# Changing a nanobody's side chains against a DUF7736 protein

The target is a DUF7736 domain-containing protein from Candidatus Harrisonbacteria.

Target sequence: MEKKKFHCGDILSIITGRLLSPRRMHGVMDLLHFMTGDNGYGRDIPGASEICANHLLRQFPQLSSYEIEIALLELNKTLMSTPSHSEKKDIVVRWLEKQIKIYGAIFLVSQIPEDEWVEENHKRMIAKKK

Starting nanobody, numbered sequentially along the chain: QVQLVESGGGLVQPGGSLRLSCVASGFTLSNYVMNWFRQAPGKEREFVAGVNIDGTITYYADSVKGRFTVSRDDAKNTVYLQMNSLKPEDTGVYYCKRGLVNIRYDLWGQGTQVTVSS

The two are predicted to dock like this:
């Protein structure tokens, strides 16, 4: 089973749907590519992200804690009330630093087993078409 | 439409029990962490209990630990909160919340009132 190191912000970006990665979209795409083997999701980044988010939460169940739920709600509230783009970036960086102190900076991520990815991606494609 | 609908609230005496249900429609519950929150009059919503995607891990606020049990039945697209040994301080509106997916579109139920009073 192949494993690869990713930053906490890469993982939280996939889990939350908010761009939190220090590498921005490069981190998100790197994680998606690794987890799925770049297989069969085409341009549907949000759909692939949902499947990957489920697997990340199984690999790292500590990221499904109520504390992170509260922290995410607070982040969203703060960002919604902040008009400046540069201030928003600073808020995200500081928020991520707090999560790193709690959960760690680096996570060793496993790929989704190919048969499971194929099955879940197929379900997604059927649901998308209806 | 995507929604969560809570039920099972009511008036109960101290020491009593209630079972809350949260039925999801418009999406598949099995893909999400699910949480219960509650709100007493004049207070902010507070976390009560949560269950991870496959049901293997549950979380509880200290104030309810040992008395409340959260569970999920993904075949019925439903999350439950079994509340035992109820106290007056458990009084409030209980909300079901879908967790950790796209915080821009938080999904909450409408709430169900729980009143614990003699």
């Amino acid at each position: 089973m192949e494993k690869k190191k990713f930053h906490c912000g890469d993982i939280l970006s996939i889990i939350t749907g908010r761009l939190l990665s220090p590498r921005r979209m490069h981190g998100v795409m790197d994680l998606l590519h690794f987890m799925t083997g770049d297989n069969g999701y085409g341009r549907d980044i949000p759909g692939a992200s949902e499947i990957c988010a489920n697997h990340l939460l199984r690999q790292f169940p500590q990221l499904s804690s109520y504390e992170i739920e509260i922290a995410l709600l607070e982040l969203n509230k703060t960002l919604m009330s902040t008009p400046s783009h540069s201030e928003k970036k600073d808020i995200v960086v500081r928020w991520l630093e707090k999560q790193i102190k709690i959960y760690g900076a680096i996570f060793l991520v496993s790929q989704i087993p190919e048969d499971e990815w194929v099955e879940e991606n197929h379900k997604r494609m059927i649901a998308k078409k209806k | 439409q995507v929604q969560l609908v809570e039920s099972g609230g009511g008036l109960v005496q101290p020491g009593g029990s209630l079972r809350l249900s949260c039925v999801a429609s418009g999406f598949t519950l099995s893909n999400y962490v699910m949480n219960w929150f509650r709100q007493a009059p004049g207070k902010e919503r507070e976390f009560v209990a949560g269950v991870n995607i496959d049901g293997t891990i549950t979380y509880y606020a200290d104030s309810v630990k040992g008395r409340f049990t959260v569970s999920r039945d993904d075949a019925k697209n439903t999350v439950y909160l079994q509340m035992n040994s109820l106290k007056p301080e458990d009084t409030g509106v209980y909300y079901c919340k879908r967790g950790l997916v796209n915080i821009r579109y938080d999904l909450w139920g409408q709430g169900t009132q729980v009143t614990v009073s003699s």

Structures and outcomes alike are computed, so each verdict rests on a predicted interface rather than a measurement.

## Trial 1: Y32Q/R104S

Against the starting design, which serves as the reference, Y32Q/R104S is predicted to be deleterious. The binder's Tyr32, in CDR1, hydrogen-bonds to target Glu50, while its Arg104, in CDR3, has no consistent partner. The variant cannot be placed reliably on the target, so its contacts are unknown. Losing the tyrosine's bond is a plausible cause, but neither change is isolated.

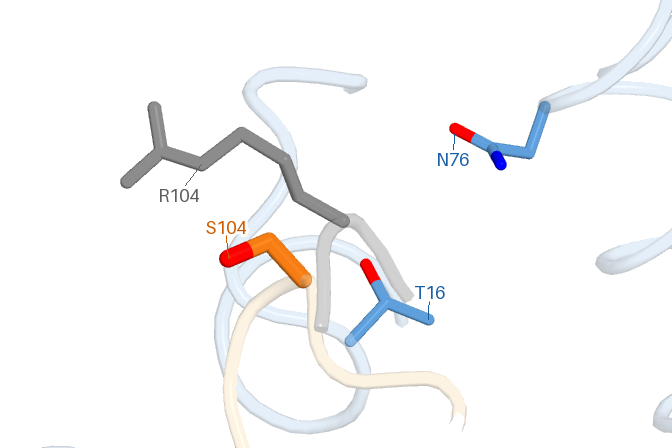
R104S overlaid on the reference pose, with the old side chain in gray, the new one in orange, and target Thr16 and Asn76 in blue. Only one of the repeated predictions is pictured each time, with dashes for its possible hydrogen bonds; the discussion ignores those that don't recur across predictions.

## Trial 2: Y32E

On its own, Y32E is predicted to weaken binding. It replaces the hydrogen-bond donor facing target Glu50 with a carboxylate. No dependable complex emerges, but repulsion between the two acids is a reasonable inference.

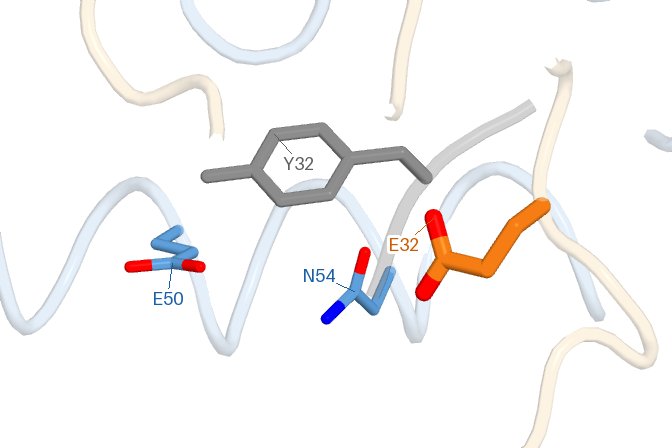
Y32E beside target Glu50 and Asn54.

## Trial 3: N35D/Y59F

N35D/Y59F is computed to be unfavorable. In the reference, Asn35 of CDR1 grazes target Glu69, and Tyr59 of CDR2 rests against target Ser64 and Ser65. The variant's placement is uncertain. Aspartate would bring negative charge toward a target acid, while phenylalanine keeps the ring but drops its hydroxyl; either could contribute.

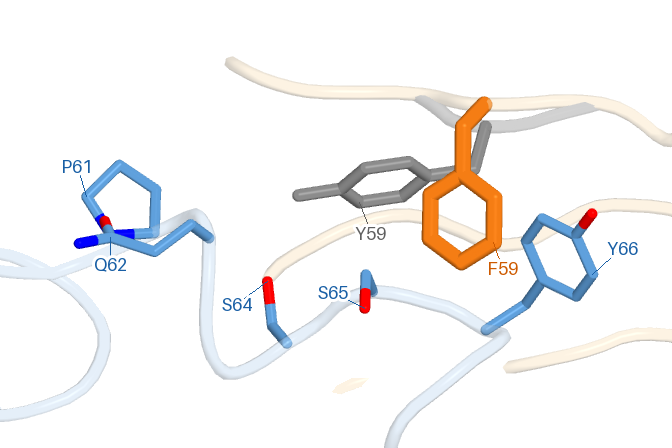
Y59F overlaid on the reference pose, near target Pro61, Ser64 and Ser65.

## Trial 4: M34I/L100T

The M34I/L100T variant is expected to be a weaker binder. Met34 of CDR1 makes no lasting target contact. Leu100 of CDR3, however, nestles among target Ile15, Ser64, Glu69 and Leu72, and its backbone hydrogen-bonds to Glu69. A shorter, more polar threonine probably fills this partly hydrophobic site poorly, though there is no trustworthy pose to confirm it.

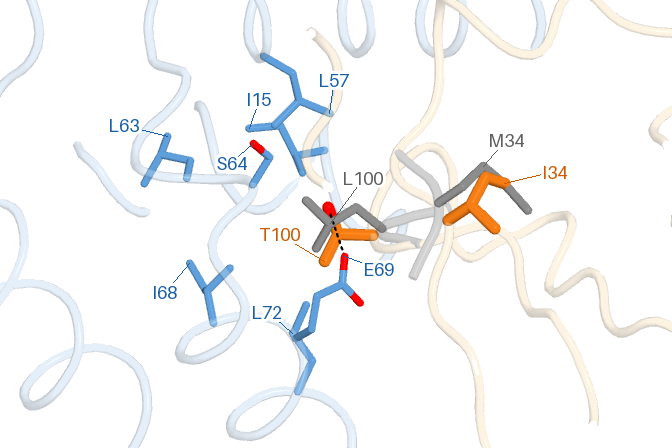
M34I/L100T with target residues including Ile15, Ser64, Glu69 and Leu72.

## Trial 5: N35H/N52S

N35H/N52S is predicted to be deleterious. The binder's Asn35 only brushes target Glu69, as its Asn52, in CDR2, does target Ser64. These faint contacts do not explain the loss, and the variant has no reliable pose to inspect.

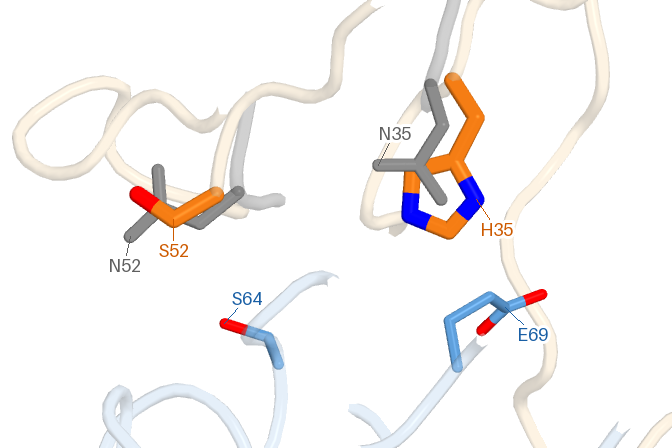
N35H/N52S beside target Ser64 and Glu69.

## Trial 6: I53P/Y59L

Together, I53P/Y59L are predicted to weaken binding. Ile53 of CDR2 lies against Asn54, Leu57 and Arg58 on a target helix, while the binder's Tyr59 covers target Ser64 and Ser65. Proline may distort the loop, and leucine lacks the tyrosine's flat face. With the new complex unresolved, both explanations remain tentative.

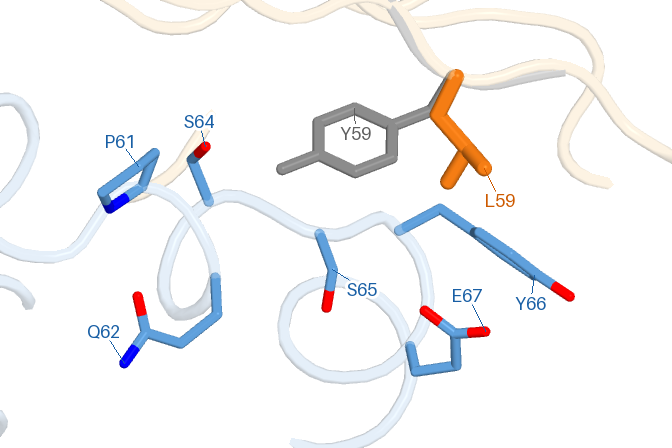
Y59L overlaid on the reference pose, near target Ser64, Ser65 and Tyr66.

## Trial 7: Y32W/I53V/V101I

Y32W/I53V/V101I is computed to be unfavorable. The binder loses the hydroxyl that bonds to target Glu50 and shortens its side chain against target Asn54, Leu57 and Arg58. It also enlarges Val101 of CDR3, which skims target Ile15 and Thr16. The variant finds no convincing pose, and the effects cannot be separated.

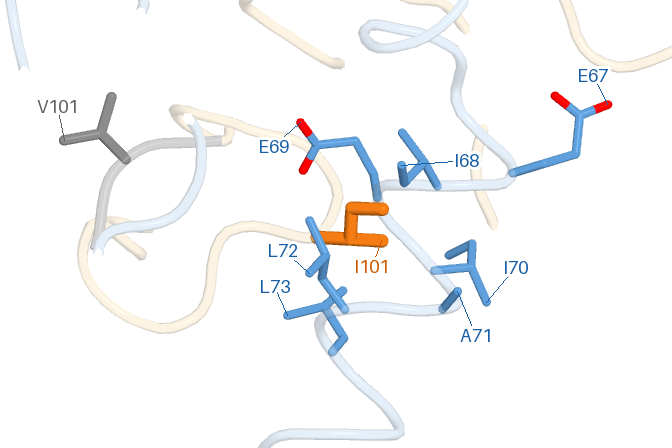
V101I overlaid on the reference pose, with target Ile68, Glu69 and Leu72 among the residues drawn.

## Trial 8: I53A/I103L/R104L

A weaker binder is expected from I53A/I103L/R104L. In CDR3, Ile103 makes only glancing contact with target Thr16, Leu72 and Asn76, and the binder's Arg104 has no steady partner. Alanine removes most of the side chain that meets target Asn54, Leu57 and Arg58. That makes I53A a suspect, although it is not isolated and the new contacts are unknown.

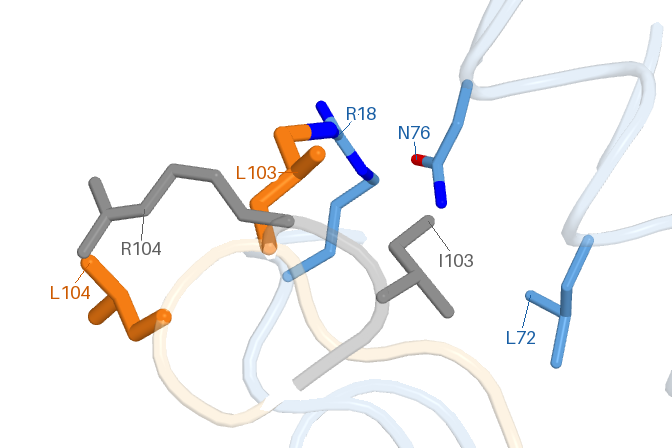
I103L/R104L with target Arg18, Leu72 and Asn76.

## Trial 9: L100T

L100T alone is predicted to be deleterious. As in trial 4, the variant cannot be positioned with confidence, so M34I is not needed for the loss. Threonine could in principle keep the backbone bond to target Glu69, which suggests that leucine's nonpolar bulk against target Ile15 and Leu72 is what matters.

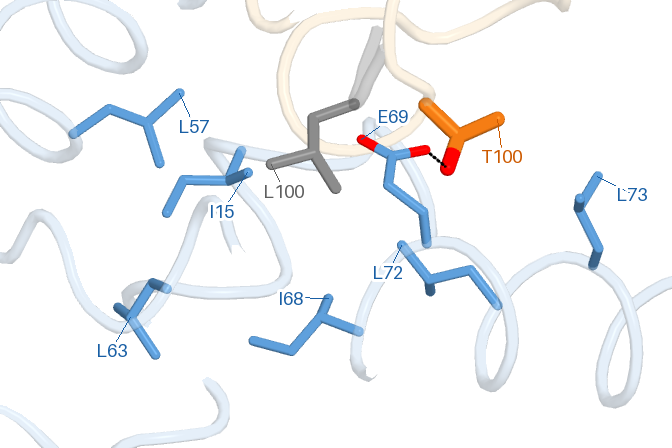
L100T among target Ile15, Glu69, Leu72 and their neighbors.

## Trial 10: I53H

I53H is computed to be unfavorable. The binder's isoleucine offers a hydrocarbon surface to target Asn54, Leu57 and Arg58. Histidine yields no reliable pose; its flat, polar ring may be a poor match for the leucine and the aliphatic stem of the arginine.

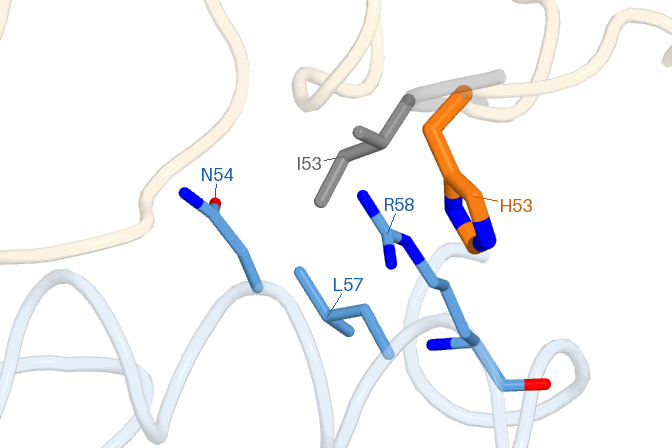
I53H beside target Asn54, Leu57 and Arg58.

## Trial 11: I53L

I53L is predicted to be beneficial, and this variant becomes the reference. Where the binder's isoleucine meets target Asn54, Leu57 and Arg58, leucine leans on Arg58 only, so the contacts do not explain the gain. Leucine keeps the size and hydrophobicity but branches farther from the backbone, which may let CDR2 sit more comfortably.

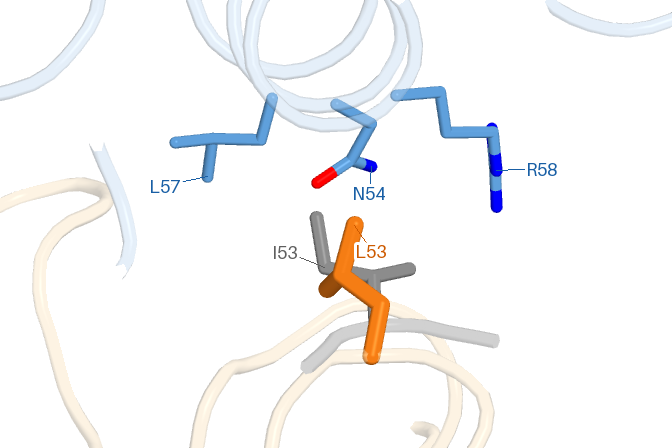
I53L beside target Asn54, Leu57 and Arg58.

## Trial 12: I57G/D106N

I57G/D106N is predicted to weaken binding greatly. In the reference, Ile57 of CDR2 just reaches target Pro61, and Asp106 of CDR3 grazes target Leu73. Such light contacts hardly account for so large a loss. Glycine may loosen CDR2, or removing the charge may unsettle CDR3, but the variant's pose is too uncertain to tell.

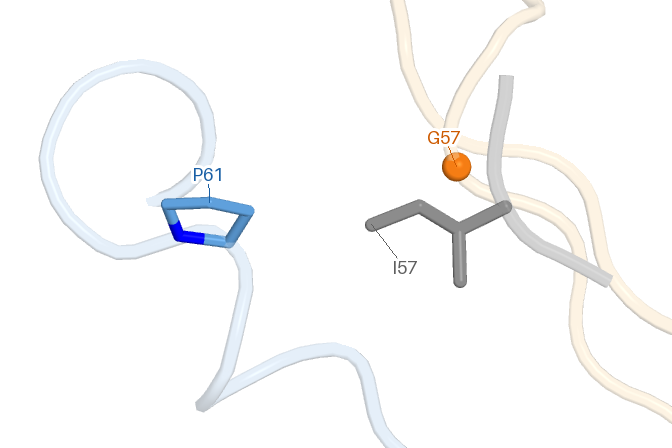
I57G beside target Pro61.

## Trial 13: N35Y/Y59Q/V101I

N35Y/Y59Q/V101I is predicted to be neutral, and the reference is kept. Where the binder's Asn35 brushes target Glu69, Tyr35 hydrogen-bonds to the target backbone at Ser64 and Ser65 and lies against Ser65, Tyr66 and Glu69. The binder's Gln59 gives up the tyrosine's contact with target Ser64 but bonds to target Glu67 and the backbone of Tyr66.

The binder's Ile101 keeps only a faint contact with target Ile15. In the framework, Phe37 moves from target Leu73 to Ile70, which the binder's Phe47 no longer reaches. Gains and losses may cancel: new hydrogen bonds need not improve a design.

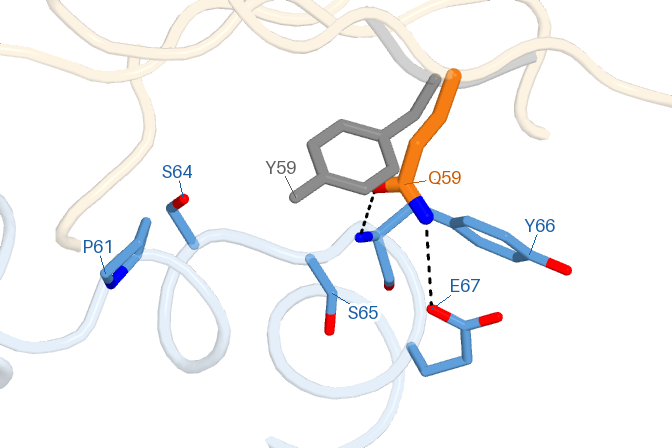
Y59Q with target Ser64, Ser65, Tyr66 and Glu67.

## Trial 14: L100T/V101L/R104E

L100T/V101L/R104E is computed to be strongly unfavorable. In this reference, the binder's Leu100 contacts target Ile15, Leu57, Ser64 and Glu69, its Val101 is loosely engaged, and its Arg104 hydrogen-bonds to the backbone of target Gly17. The variant has no credible pose. L100T is already unfavorable alone in the starting design, and glutamate cannot replace arginine as a donor, which may deepen the loss.

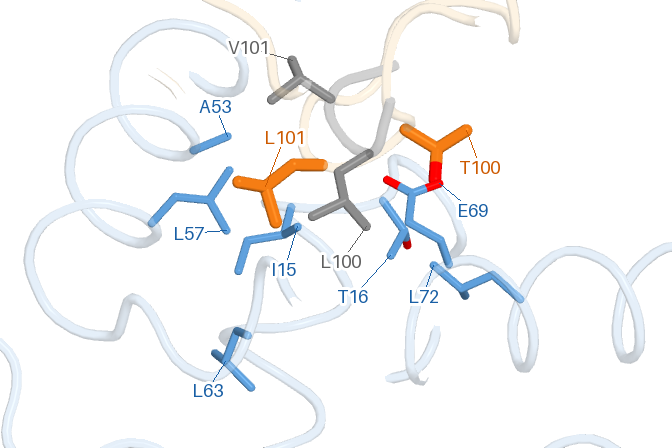
L100T/V101L overlaid on the reference pose, near target Ile15, Leu57 and Glu69.

## Trial 15: Y32R/N35Y/K97H

The Y32R/N35Y/K97H variant is expected to be a much stronger binder and becomes the reference. The binder's Arg32 forms a salt bridge with target Glu50, which Tyr32 only skims in the outgoing reference. Its Tyr35 reaches beyond the asparagine to bond with the backbone of target Ser64 and press against Tyr66 and Glu69. In CDR3, Lys97 gives up a salt bridge to target Glu69 and contact with Leu73, while His97 hydrogen-bonds to that glutamate and rests against it.

The pose also shifts. The binder's Asn31 and Leu100 gain contact with target Asn54 and Leu72, respectively, and its Tyr59 bonds to target Ser64 while leaving Tyr66. Framework Phe37 and Phe47 lose target Leu73 and Ile70. Charge matching and better filling probably both help, but the credit belongs to the set.

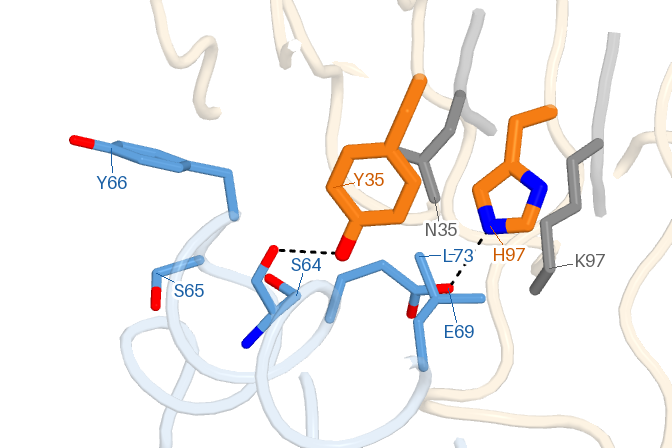
N35Y/K97H with target Ser64, Tyr66, Glu69 and Leu73.

## Trial 16: V101I/I103H

V101I/I103H is predicted to strengthen binding, and both changes join the reference. The binder's Val101 lies against target Ser64, whereas Ile101 meets the hydrophobic target residues Ile15, Ile68 and Leu72, keeping the backbone bond to Glu69. The binder's His103, like the isoleucine it replaces, only grazes target Ile15 and Thr16, and its Tyr59 loses the bond to target Ser64.

Better burial of Ile101 is a likely explanation, though it is not isolated. V101I also appears without a gain in trials 7 and 13, so its value may depend on the shifted pose or the accompanying changes.

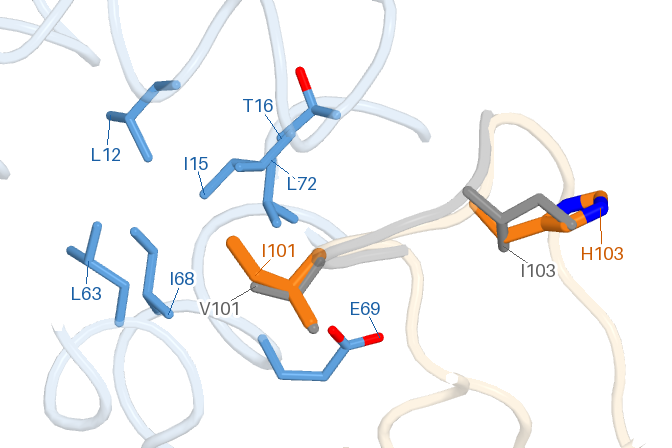
V101I/I103H with target Ile15, Thr16, Ile68, Glu69 and Leu72.

## Trial 17: N31E/R104K

N31E/R104K is predicted to be deleterious. Glu31 in CDR1 keeps the asparagine's contact with target Asn54 and adds a hydrogen bond to it, plus a salt bridge to target Arg58. The binder's Arg104 brushes target Thr16, Gly17 and Arg18, while lysine reaches only Thr16. The contacts do not readily explain the loss; stripping water from the new carboxylate may cost more than its bonds return.

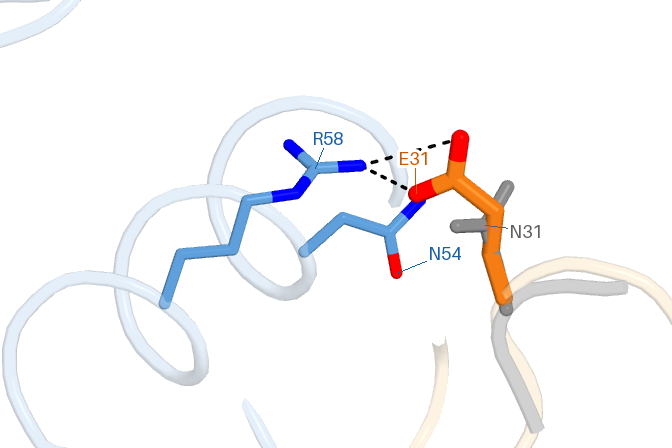
N31E beside target Asn54 and Arg58.

## Trial 18: Y59F

Y59F is predicted to be neutral, so the reference keeps its tyrosine. The binder's Phe59 still covers target Ser64 and Ser65 but loses the hydrogen bond to the backbone of Pro61. The hydroxyl therefore seems to contribute little here.

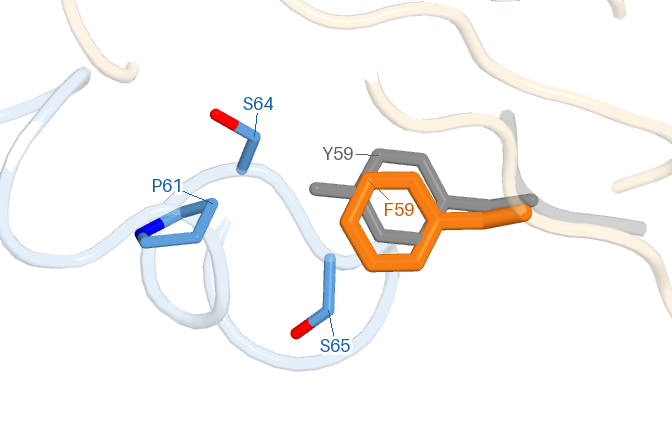
Y59F beside target Pro61, Ser64 and Ser65.

## The final design

The best design comes from trial 16 and carries Y32R/N35Y/I53L/K97H/V101I/I103H. It is expected to be a much stronger binder than the starting nanobody, and its interface is predicted with confidence.

Final sequence: QVQLVESGGGLVQPGGSLRLSCVASGFTLSNRVMYWFRQAPGKEREFVAGVNLDGTITYYADSVKGRFTVSRDDAKNTVYLQMNSLKPEDTGVYYCHRGLINHRYDLWGQGTQVTVSS

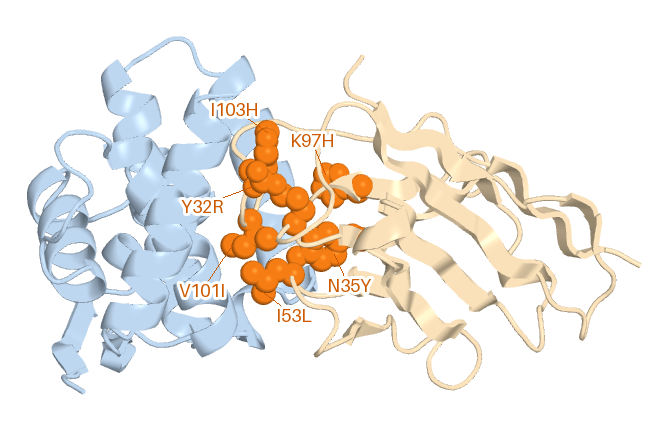
The whole final complex, with the target in pale blue, the binder in pale orange and the changed side chains as orange spheres.

## What this target wants from a binder

The predictions favor hydrogen-bond donors and positive charge facing the target's acids. The binder's Arg32 pairs with target Glu50, while its His97 and the backbone at positions 100 and 101 bond to target Glu69. Alongside them, the binder's Tyr35 supplies a large ring and a bond to the backbone of target Ser64. The changes at 32, 35 and 97 are supported as a group.

They also favor sizeable aliphatic side chains on the target's helices: binder Leu53 against target Asn54, Leu57 and Arg58, binder Leu100 against target Leu72 and Leu73, and binder Ile101 against target Ile15, Ile68 and Leu72. Framework Phe37, Phe47 and Trp108, never varied, cover target Ile70, Tyr66 and Leu73. At binder position 59, tyrosine and phenylalanine serve about equally.

The predictions argue against glutamate at binder position 32, histidine at 53 and threonine at 100, each unfavorable alone. With less certainty, because they come with other changes, they also discourage aspartate at 35, small residues or proline at 53, glutamate at 104, and the pairs I57G/D106N and N31E/R104K.